# Mutants of a minibinder against a Microbacterium AIG2-like protein

## Starting design

The starting design is a 64-residue minibinder of three helices, modelled against a gamma-glutamylcyclotransferase AIG2-like domain-containing protein from Microbacterium.

Target sequence: MADSGENLVFSYGTLLDADVQRAVFGRALDGDDDVLVGYTIDYIDVPDPRVFELSGKSVHPIIRPTASPLDKVVGKVLTLTDEELEAGDDYELSMYRRASVTLASGRTAWVYISTPEGDLRDSAD

Starting binder sequence: PPTRREAVEVGMRIIERTRKYLSPEVYRRFEAELKELYRTGSAKEIFRFAIYVLAYIEYMKALQ

Backbone model:
């Protein structure tokens, strides 16, 4: 059986960059535009002392659920093989976990959600 | 996963592509650090630096 699957991942941050995609997956991905309703983008401090020392700020984007259906995150759905999904998991740092969400299009996809210090709230969907 | 060469090339492309969002001083510091990491760092360290530089720039763009 094929060593690949079809895994949908909603991305909203640095994994959308084509140079990053080539380095992580070995190829650039077009992705499909989509929206995750009920979430907002926030930026958390990530302790990279080199970037912090050089720029005064070292941050990484996360999303978090909100109570408002007016909040939404615009991004793209990437279709990944099983091997590419594993590479994406390695890329997104140990502070993140995958959660399953339903996007505005009706598609079900994985999304990387931060779990800093007990923030383990389930997705709105 | 990227090799050391691939990782440094990603970093160089990112800072060149985003140069207009950086002060000349921050740009020079990022470039110098990337070159130093290429001399002394692992592929993983180099790539992580490049990614956090990209995230910094995306954050700075989002502030406006």
């Amino acid at each position: 059986m094929a060593d690949s699957g079809e895994n949908l991942v909603f991305s909203y941050g640095t994994l959308l960059d084509a140079d990053v995609q080539r380095a992580v997956f070995g190829r650039a991905l077009d992705g499909d535009d989509d929206v995750l309703v009920g979430y907002t983008i926030d930026y958390i401090d990530v302790p990279d002392p080199r970037v912090f020392e050089l720029s005064g700020k070292s941050v990484h984007p996360i999303i978090r659920p909100t109570a408002s259906p007016l909040d939404k995150v615009v991004g793209k759905v990437l279709t990944l093989t099983d091997e590419e999904l594993e590479a994406g998991d390695d890329y997104e740092l140990s502070m993140y976990r995958r959660a399953s969400v339903t996007l505005a299009s009706g598609r079900t996809a994985w999304v990387y959600i931060s779990t800093p210090e007990g923030d383990l709230r389930d997705s709105a969907d | 996963p990227p090799t050391r060469r691939e990782a440094v090339e990603v970093g160089m492309r990112i800072i060149e592509r985003t140069r207009k969002y950086l002060s000349p001083e921050v740009y020079r510091r990022f470039e110098a650090e990337l070159k130093e990491l290429y001399r002394t760092g692992s592929a993983k360290e180099i790539f992580r630096f490049a990614i956090y530089v990209l995230a910094y720039i995306e954050y700075m763009k989002a502030l406006q």

On binder helix 1, R13 forms a salt bridge with target D19, and R17 with target D17 and D19. Helix 2 lies along the target helix bearing R50, L54 and S55. Helix 3 spans the site, setting F47 and I51 against target Y91, F49 against target R50, V51 and L54, and Y59 against target Y43, K57 and V59.

All structures and binding outcomes here are computed, not measured. Each mutant is built on and compared with the best design so far, called the reference.

## F47M and E58Q

Binder F47 rests against target A23, V24 and Y91, while binder E58, also on helix 3, grazes target Y43. With F47M and E58Q, binding is expected to increase relative to the starting design, and this mutant becomes the reference.

M47 contacts target V20 and A23. Q58 meets target T14 and hydrogen-bonds to the backbone of target G13, and binder Y52 gains contact with target H60. An amide can donate a hydrogen bond where a carboxylate cannot, which may help, although neither mutation is tested alone.

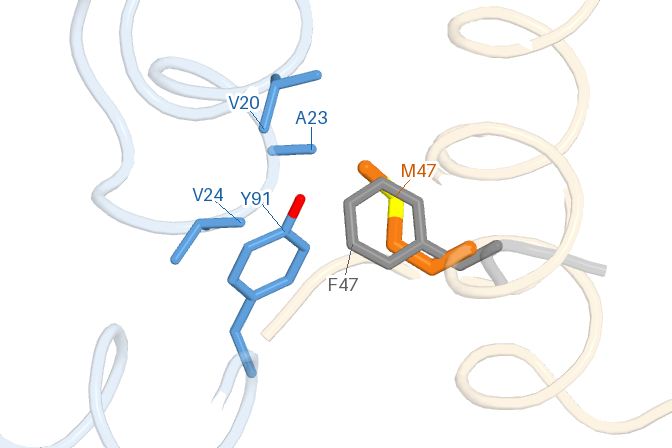
F47M with target V20, A23, V24 and Y91, showing the old side chain in gray, the new one in orange and target residues in blue. These views use one predicted model apiece and draw its polar contacts as dashes; the text counts only contacts that most of the models share.

## V26M

V26, on binder helix 2, touches target S55. The binder bearing V26M is predicted to hold the target about as well as the reference, which is retained.

M26 reaches target L54 as well as S55, but binder R29 no longer lies against that leucine. The gain and loss may cancel.

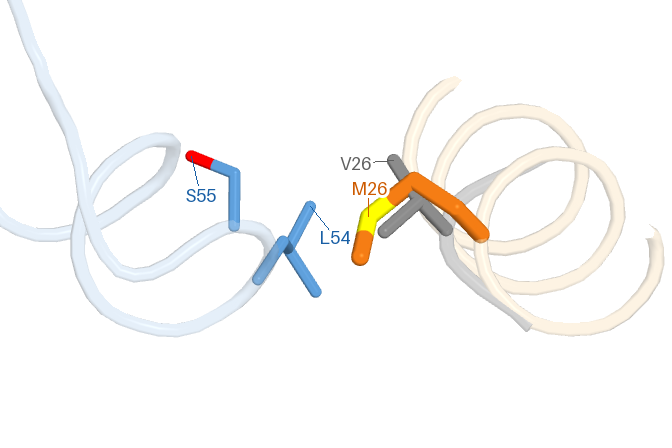
V26M beside target L54 and S55.

## R29W

Binder R29, on helix 2, leans on target L54 and hydrogen-bonds to its backbone. Carrying R29W, the modelled complex appears less stable than the reference, and the mutation is dropped.

W29 contacts target F52 and L54, but the binder shifts, and its V26 and F30 lose contacts with that target helix. The ring probably fails to repay the lost hydrogen bond and disturbed packing.

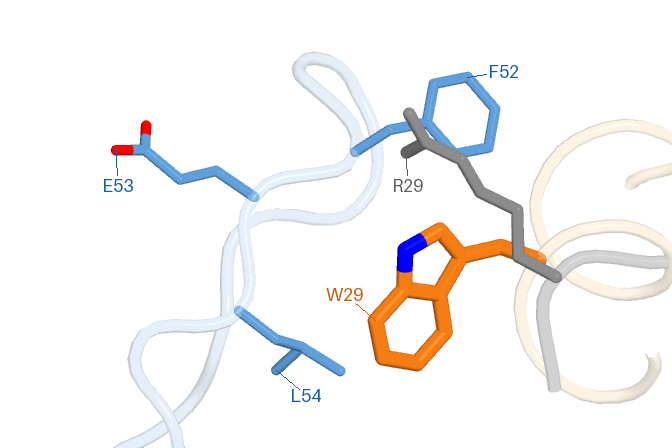
R29W with target F52, E53 and L54.

## R17V, K44M and F49W

Binder R17 pairs with target D17 and D19. On helix 3, K44 brushes target D90, and F49 covers target R50, V51 and L54. With R17V, K44M and F49W, binding is expected to fall far below that of the reference, which stands.

The mutant cannot be placed reliably on the target. Lost salt bridges or crowding by tryptophan could be responsible, but the effects are not separated.

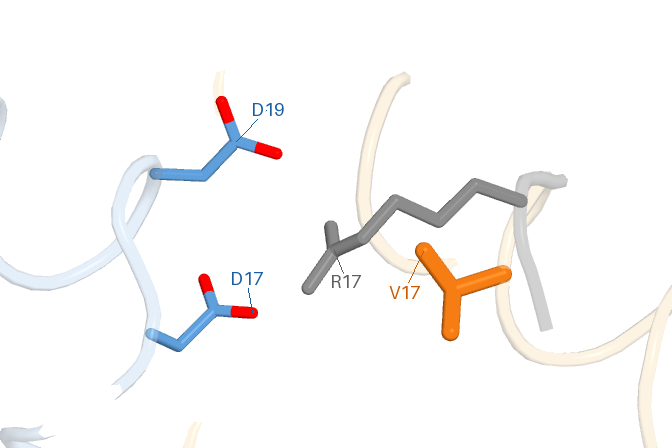
R17V laid onto the earlier design's pose, with target D17 and D19.

## R13D and R17D

Binder R13 and R17 both form salt bridges with target D19, and R17 also reaches target D17. The binder bearing R13D and R17D is predicted to bind far more weakly than the reference and is set aside.

No dependable binding mode emerges. The mutations would face the target's aspartates with further negative charges, so repulsion is the likely cause.

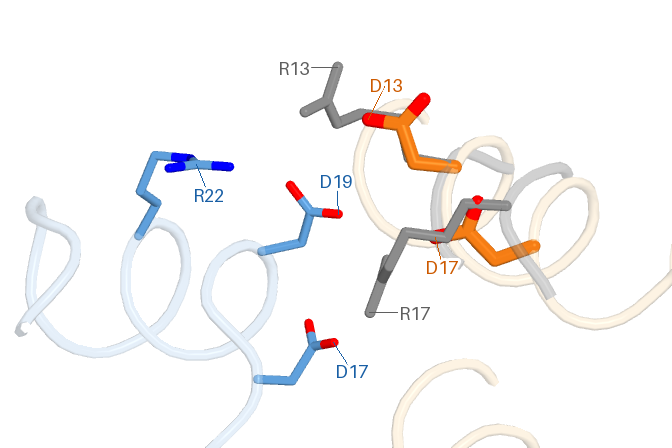
R13D and R17D superimposed on the earlier pose, with target D17, D19 and R22.

## F49I and A62I

On binder helix 3, F49 contacts target R50, V51 and L54, while A62 just reaches target Y43. Carrying F49I and A62I, the computed complex appears less stable than the reference, so neither is kept.

I62 settles against target Y43, and I49 retains target R50 and L54 but misses V51. Binder F30 loses target S55, while binder Y52 trades target D48 for hydrogen bonds to target S55 and the K57 backbone. Isoleucine may cover the patch less well than phenylalanine, though A62I could also contribute.

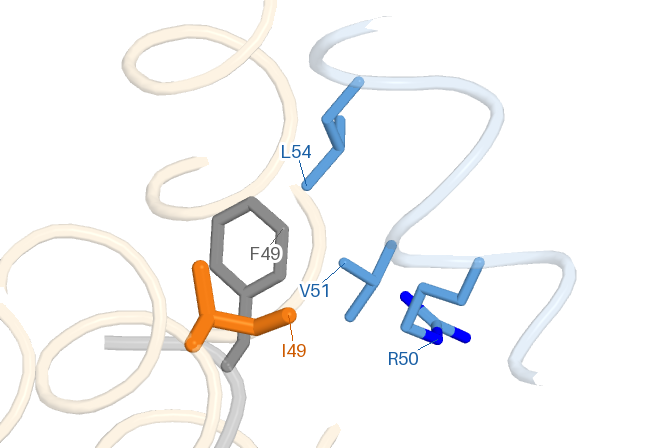
F49I with target R50, V51 and L54.

## R29M and L54F

Binder R29 hydrogen-bonds to the backbone of target L54. The binder's own L54, on helix 3, sits against target T14 and D17. With R29M and L54F, binding is expected to decrease sharply, leaving the reference unchanged.

The mutant's placement is uncertain. Methionine cannot make arginine's hydrogen bond, and phenylalanine may be too bulky beside target T14.

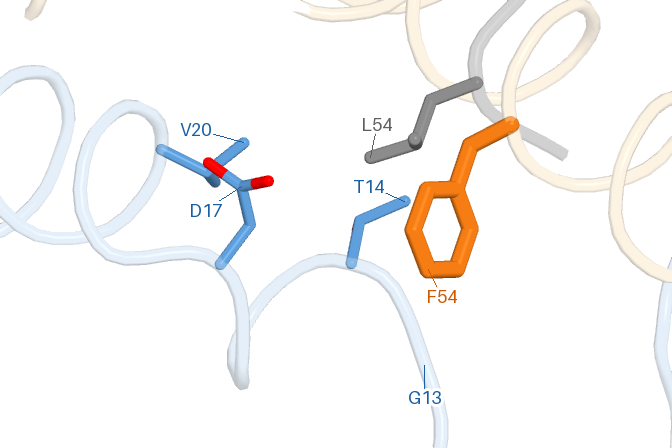
Binder L54F with target G13, T14, D17 and V20.

## V10T, R13L and R17N

Binder V10, R13 and R17 line helix 1 and all touch target D19, with R17 also bridging to target D17. The binder bearing V10T, R13L and R17N is predicted to hold the target far less well than the reference and is discarded.

No well-defined complex results. These replacements are uncharged, which suggests that losing attraction to the aspartates is costly even without added repulsion, although V10T may share the blame.

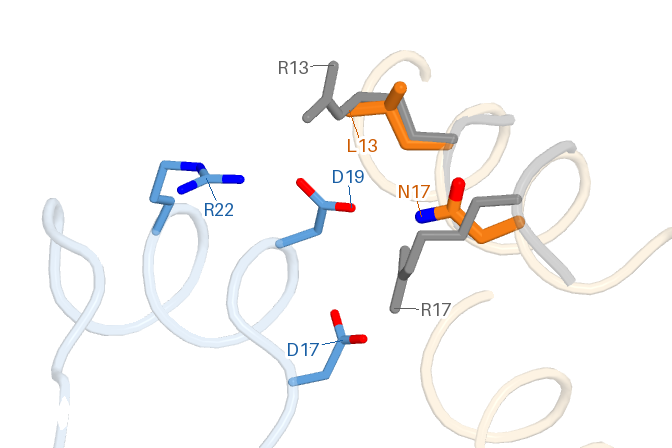
R13L and R17N laid onto the earlier pose, with target D17, D19 and R22.

## V10H

Binder V10 presents a small nonpolar side chain to target D19. Carrying V10H, the modelled complex appears less stable than the reference, and valine stays.

H10 contacts target R22 and A23 instead. Binder I14 now touches target D19, while binder V26 loses target S55. The larger, more polar ring may seat helix 1 less favorably.

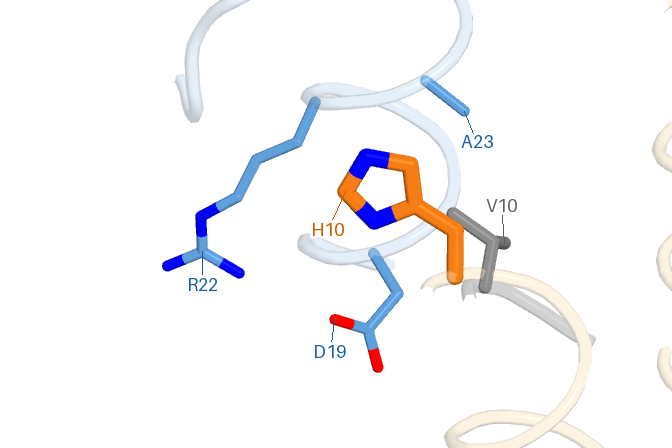
V10H with target D19, R22 and A23.

## V10K

V10K replaces the same binder valine, next to target D19, with lysine. Binding is expected to drop far below that of the reference, so the mutation is not adopted.

The binder finds no clear position. Although lysine could in principle pair with target D19, its length and its charge near target R22 may be unfavorable. As with histidine, the result suggests a preference for a compact side chain.

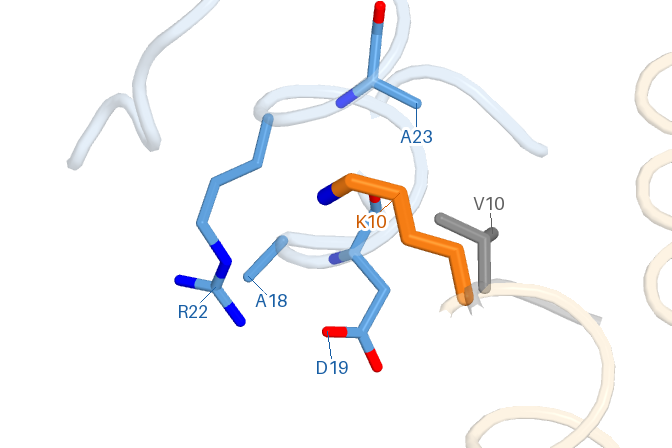
V10K superimposed on the earlier pose, with target A18, D19, R22 and A23.

## G41E

Binder G41, in the loop before helix 3, has no persistent target contact. The binder bearing G41E is predicted to bind better than the reference and replaces it.

E41 only grazes target R50, and binder Y52 loses a contact with target V51. Longer-range attraction to the arginine is possible, but the contacts do not explain the gain.

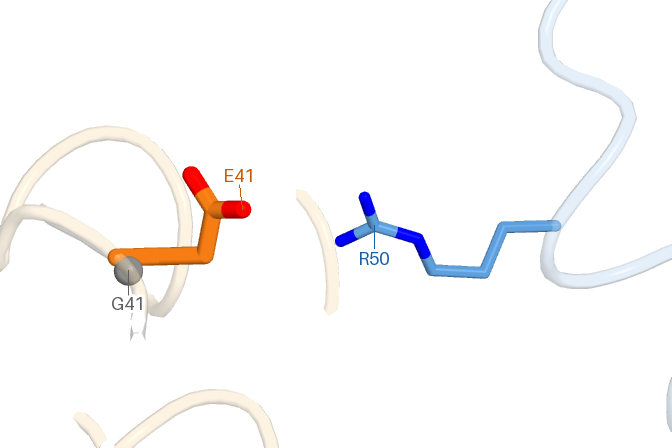
G41E near target R50.

## V26F, F49E and Y52N

Binder V26 touches target S55, binder F49 covers target R50, V51 and L54, and binder Y52, on helix 3, meets target D48, H60 and L93. Carrying V26F, F49E and Y52N, the computed complex appears far less stable than the reference, and none is retained.

The new contacts cannot be assigned reliably. Putting a carboxylate against target V51 and L54 is a plausible penalty, though the other mutations may add to it.

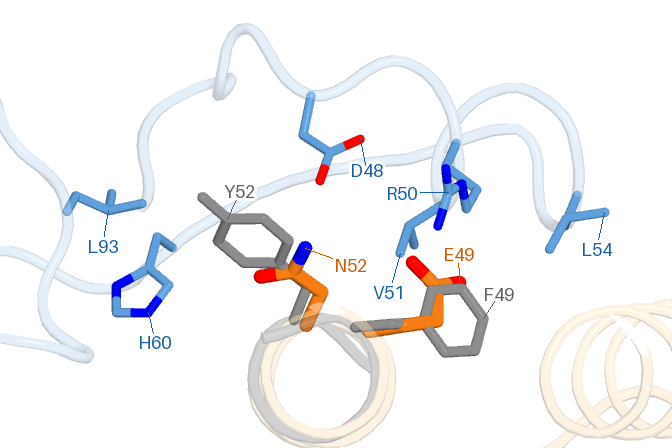
F49E and Y52N laid onto the earlier pose, with target D48, R50, V51, L54, H60 and L93.

## R17K, E41W and M47Y

Binder R17 bridges target D17 and D19, binder E41 brushes target R50, and binder M47 now contacts target A23 and Y91. With R17K, E41W and M47Y, binding is expected to decrease greatly, and the reference stands.

No convincing arrangement emerges. Lysine keeps the charge but lacks arginine's broad hydrogen-bonding group, tryptophan removes a favorable glutamate, and tyrosine may crowd its site. Any of these could matter.

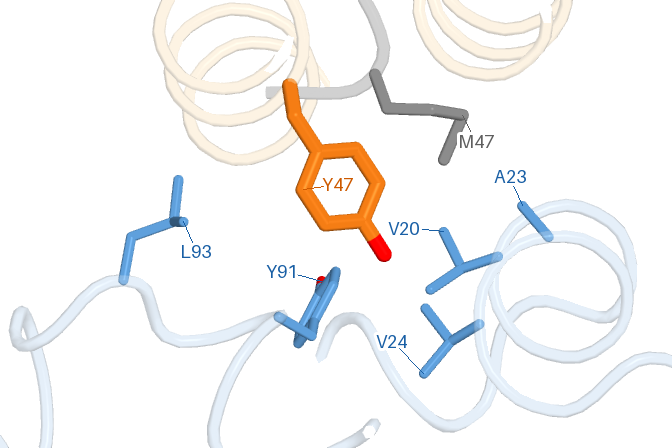
M47Y with target V20, A23, V24, Y91 and L93.

## R29V and Y52I

Binder R29 engages target L54 and its backbone, while binder Y52 lies against target D48, H60 and L93. The binder bearing R29V and Y52I is predicted to bind much more weakly than the reference and is dropped.

Its position on the target is unresolved. Like tryptophan and methionine before it, valine gives up the arginine's hydrogen bond, a possible common cause, although Y52I is not assessed separately.

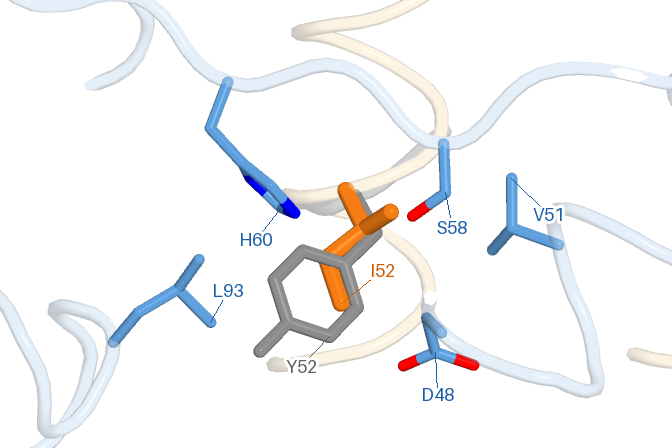
Y52I with target D48, V51, S58, H60 and L93.

## I14W

I14, on binder helix 1, makes marginal contact with target D17 and V20. Carrying I14W, the modelled complex appears far less stable than the reference, so isoleucine stays.

No reliable placement is found. Light contact need not mean spare room, and tryptophan may push the neighboring binder arginines away from their partners.

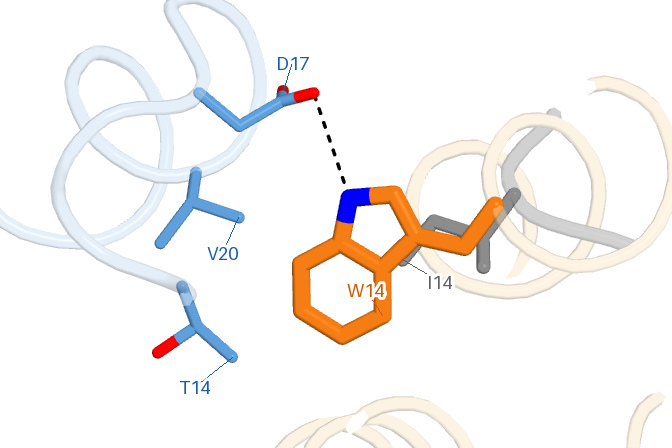
I14W with target T14, D17 and V20.

## K44M

In the current reference, binder K44, early in helix 3, lies against target D90 and Y91. With K44M alone, binding is expected to stay about level, and the reference is kept.

M44 only skims target Y91, and target R50 switches its salt bridge from binder E33 to binder E45. The lysine seems dispensable, which points toward R17V or F49W as the source of the loss when they accompany K44M.

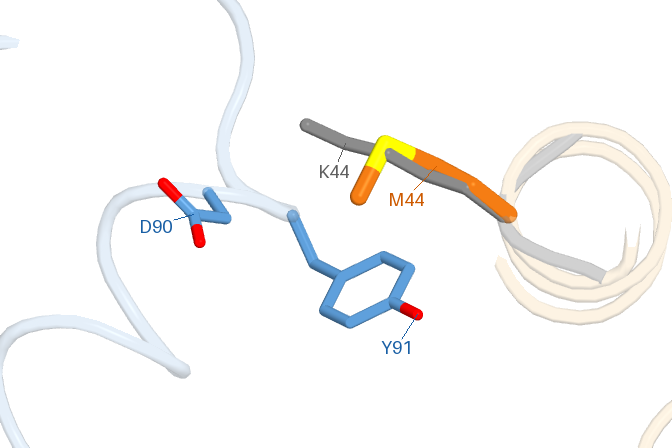
K44M with target D90 and Y91.

## P2V, E33A and Y52A

Binder P2, in the N-terminal loop, touches target A23. On helix 2, E33 pairs with target R50 and contacts target L54, while binder Y52 meets target D48, H60 and L93. The binder bearing P2V, E33A and Y52A is predicted to hold the target better than the reference and takes its place.

V2 keeps target A23, A33 scarcely reaches target L54, and A52 retains only target D48. The reduced contacts do not account for the improvement. Smaller side chains may let the helices settle more comfortably, but no single mutation can be credited.

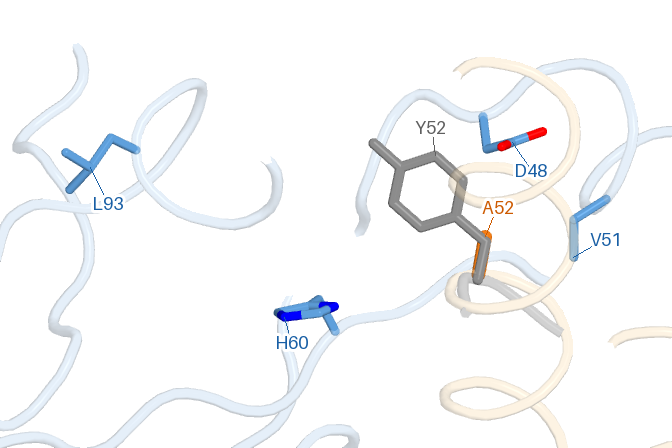
Y52A with target D48, V51, H60 and L93.

## V2F

Binder V2 sits against target A23. Carrying V2F, the computed complex appears far less stable than the reference, and valine is retained.

F2 keeps target A23 and adds target Y91, so the contacts alone do not explain the loss. The ring may intrude where binder helix 3 already meets that tyrosine.

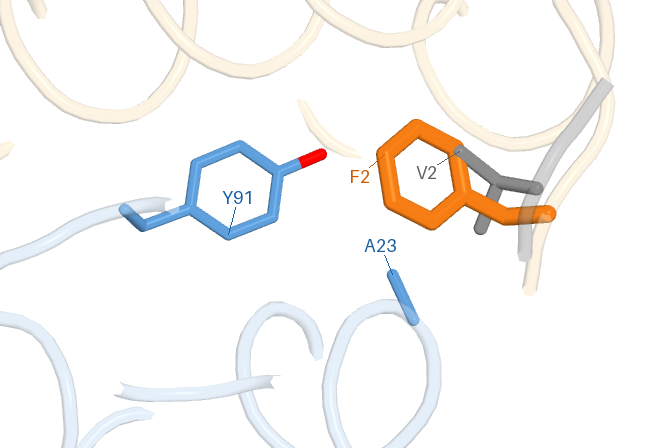
V2F with target A23 and Y91.

## V26W

Binder V26 touches target S55, one helical turn from binder R29. With V26W, binding is expected to decrease relative to the reference, which is unchanged.

W26 covers target L54 and S55, but binder R29 loses both its packing and its hydrogen bond with that leucine, and binder F30 loses target V51. The rigid ring seems to displace its neighbors more than the tolerated, flexible methionine does.

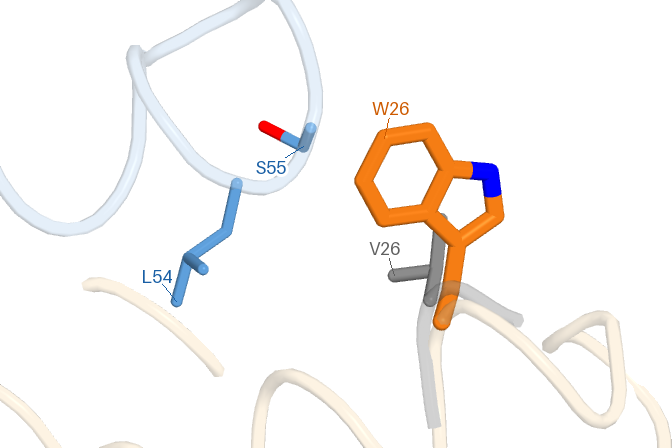
V26W with target L54 and S55.

## The design with P2V, E33A, G41E, F47M, Y52A and E58Q

The best design of the series carries these six mutations. It is predicted to bind far better than the starting design, and its interface is modelled with confidence.

Final binder sequence: PVTRREAVEVGMRIIERTRKYLSPEVYRRFEAALKELYRTESAKEIMRFAIAVLAYIQYMKALQ

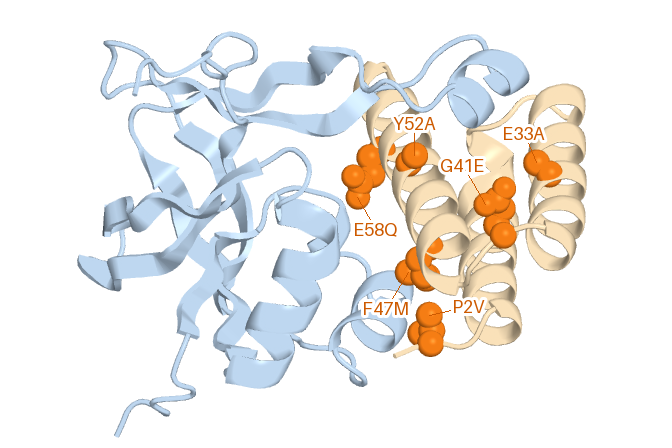
The whole final complex, with the target in pale blue, the binder in pale orange and side chains that differ from the start as orange spheres.

## What the predictions favor

On binder helix 1, the predictions favor arginines at 13 and 17 facing the acidic patch of target D17 and D19, supported by a compact valine at 10 and isoleucine at 14. On helix 2, they favor R29 for its hydrogen bond to the target L54 backbone, with nonpolar V26 and F30 against the same target helix. Glutamate is preferred to glycine at loop position 41.

Helix 3 supplies much of the nonpolar surface. Binder M47 and I51 meet target Y91, aromatic F49 covers target R50, V51 and L54, binder L54 meets target T14, and binder Y56 and Y59 lie against target K57. Binder R48 and Q58 hydrogen-bond to the backbones of target D90 and G13, respectively. Binder F30, R48, I51, Y56 and Y59 are never varied, so their roles rest on contacts alone. Alanines at binder positions 33 and 52 are favored in combination with V2, and position 44 tolerates methionine.

The predictions disfavor large rings at binder positions 2, 14, 26 and 29, and histidine or lysine at 10. On the evidence of combined mutations, they also disfavor replacing the helix 1 arginines, F49 or binder L54. Overall, they favor preserving the helix 1 salt bridges and the hydrogen bonds to the target backbone over adding bulk for extra contact.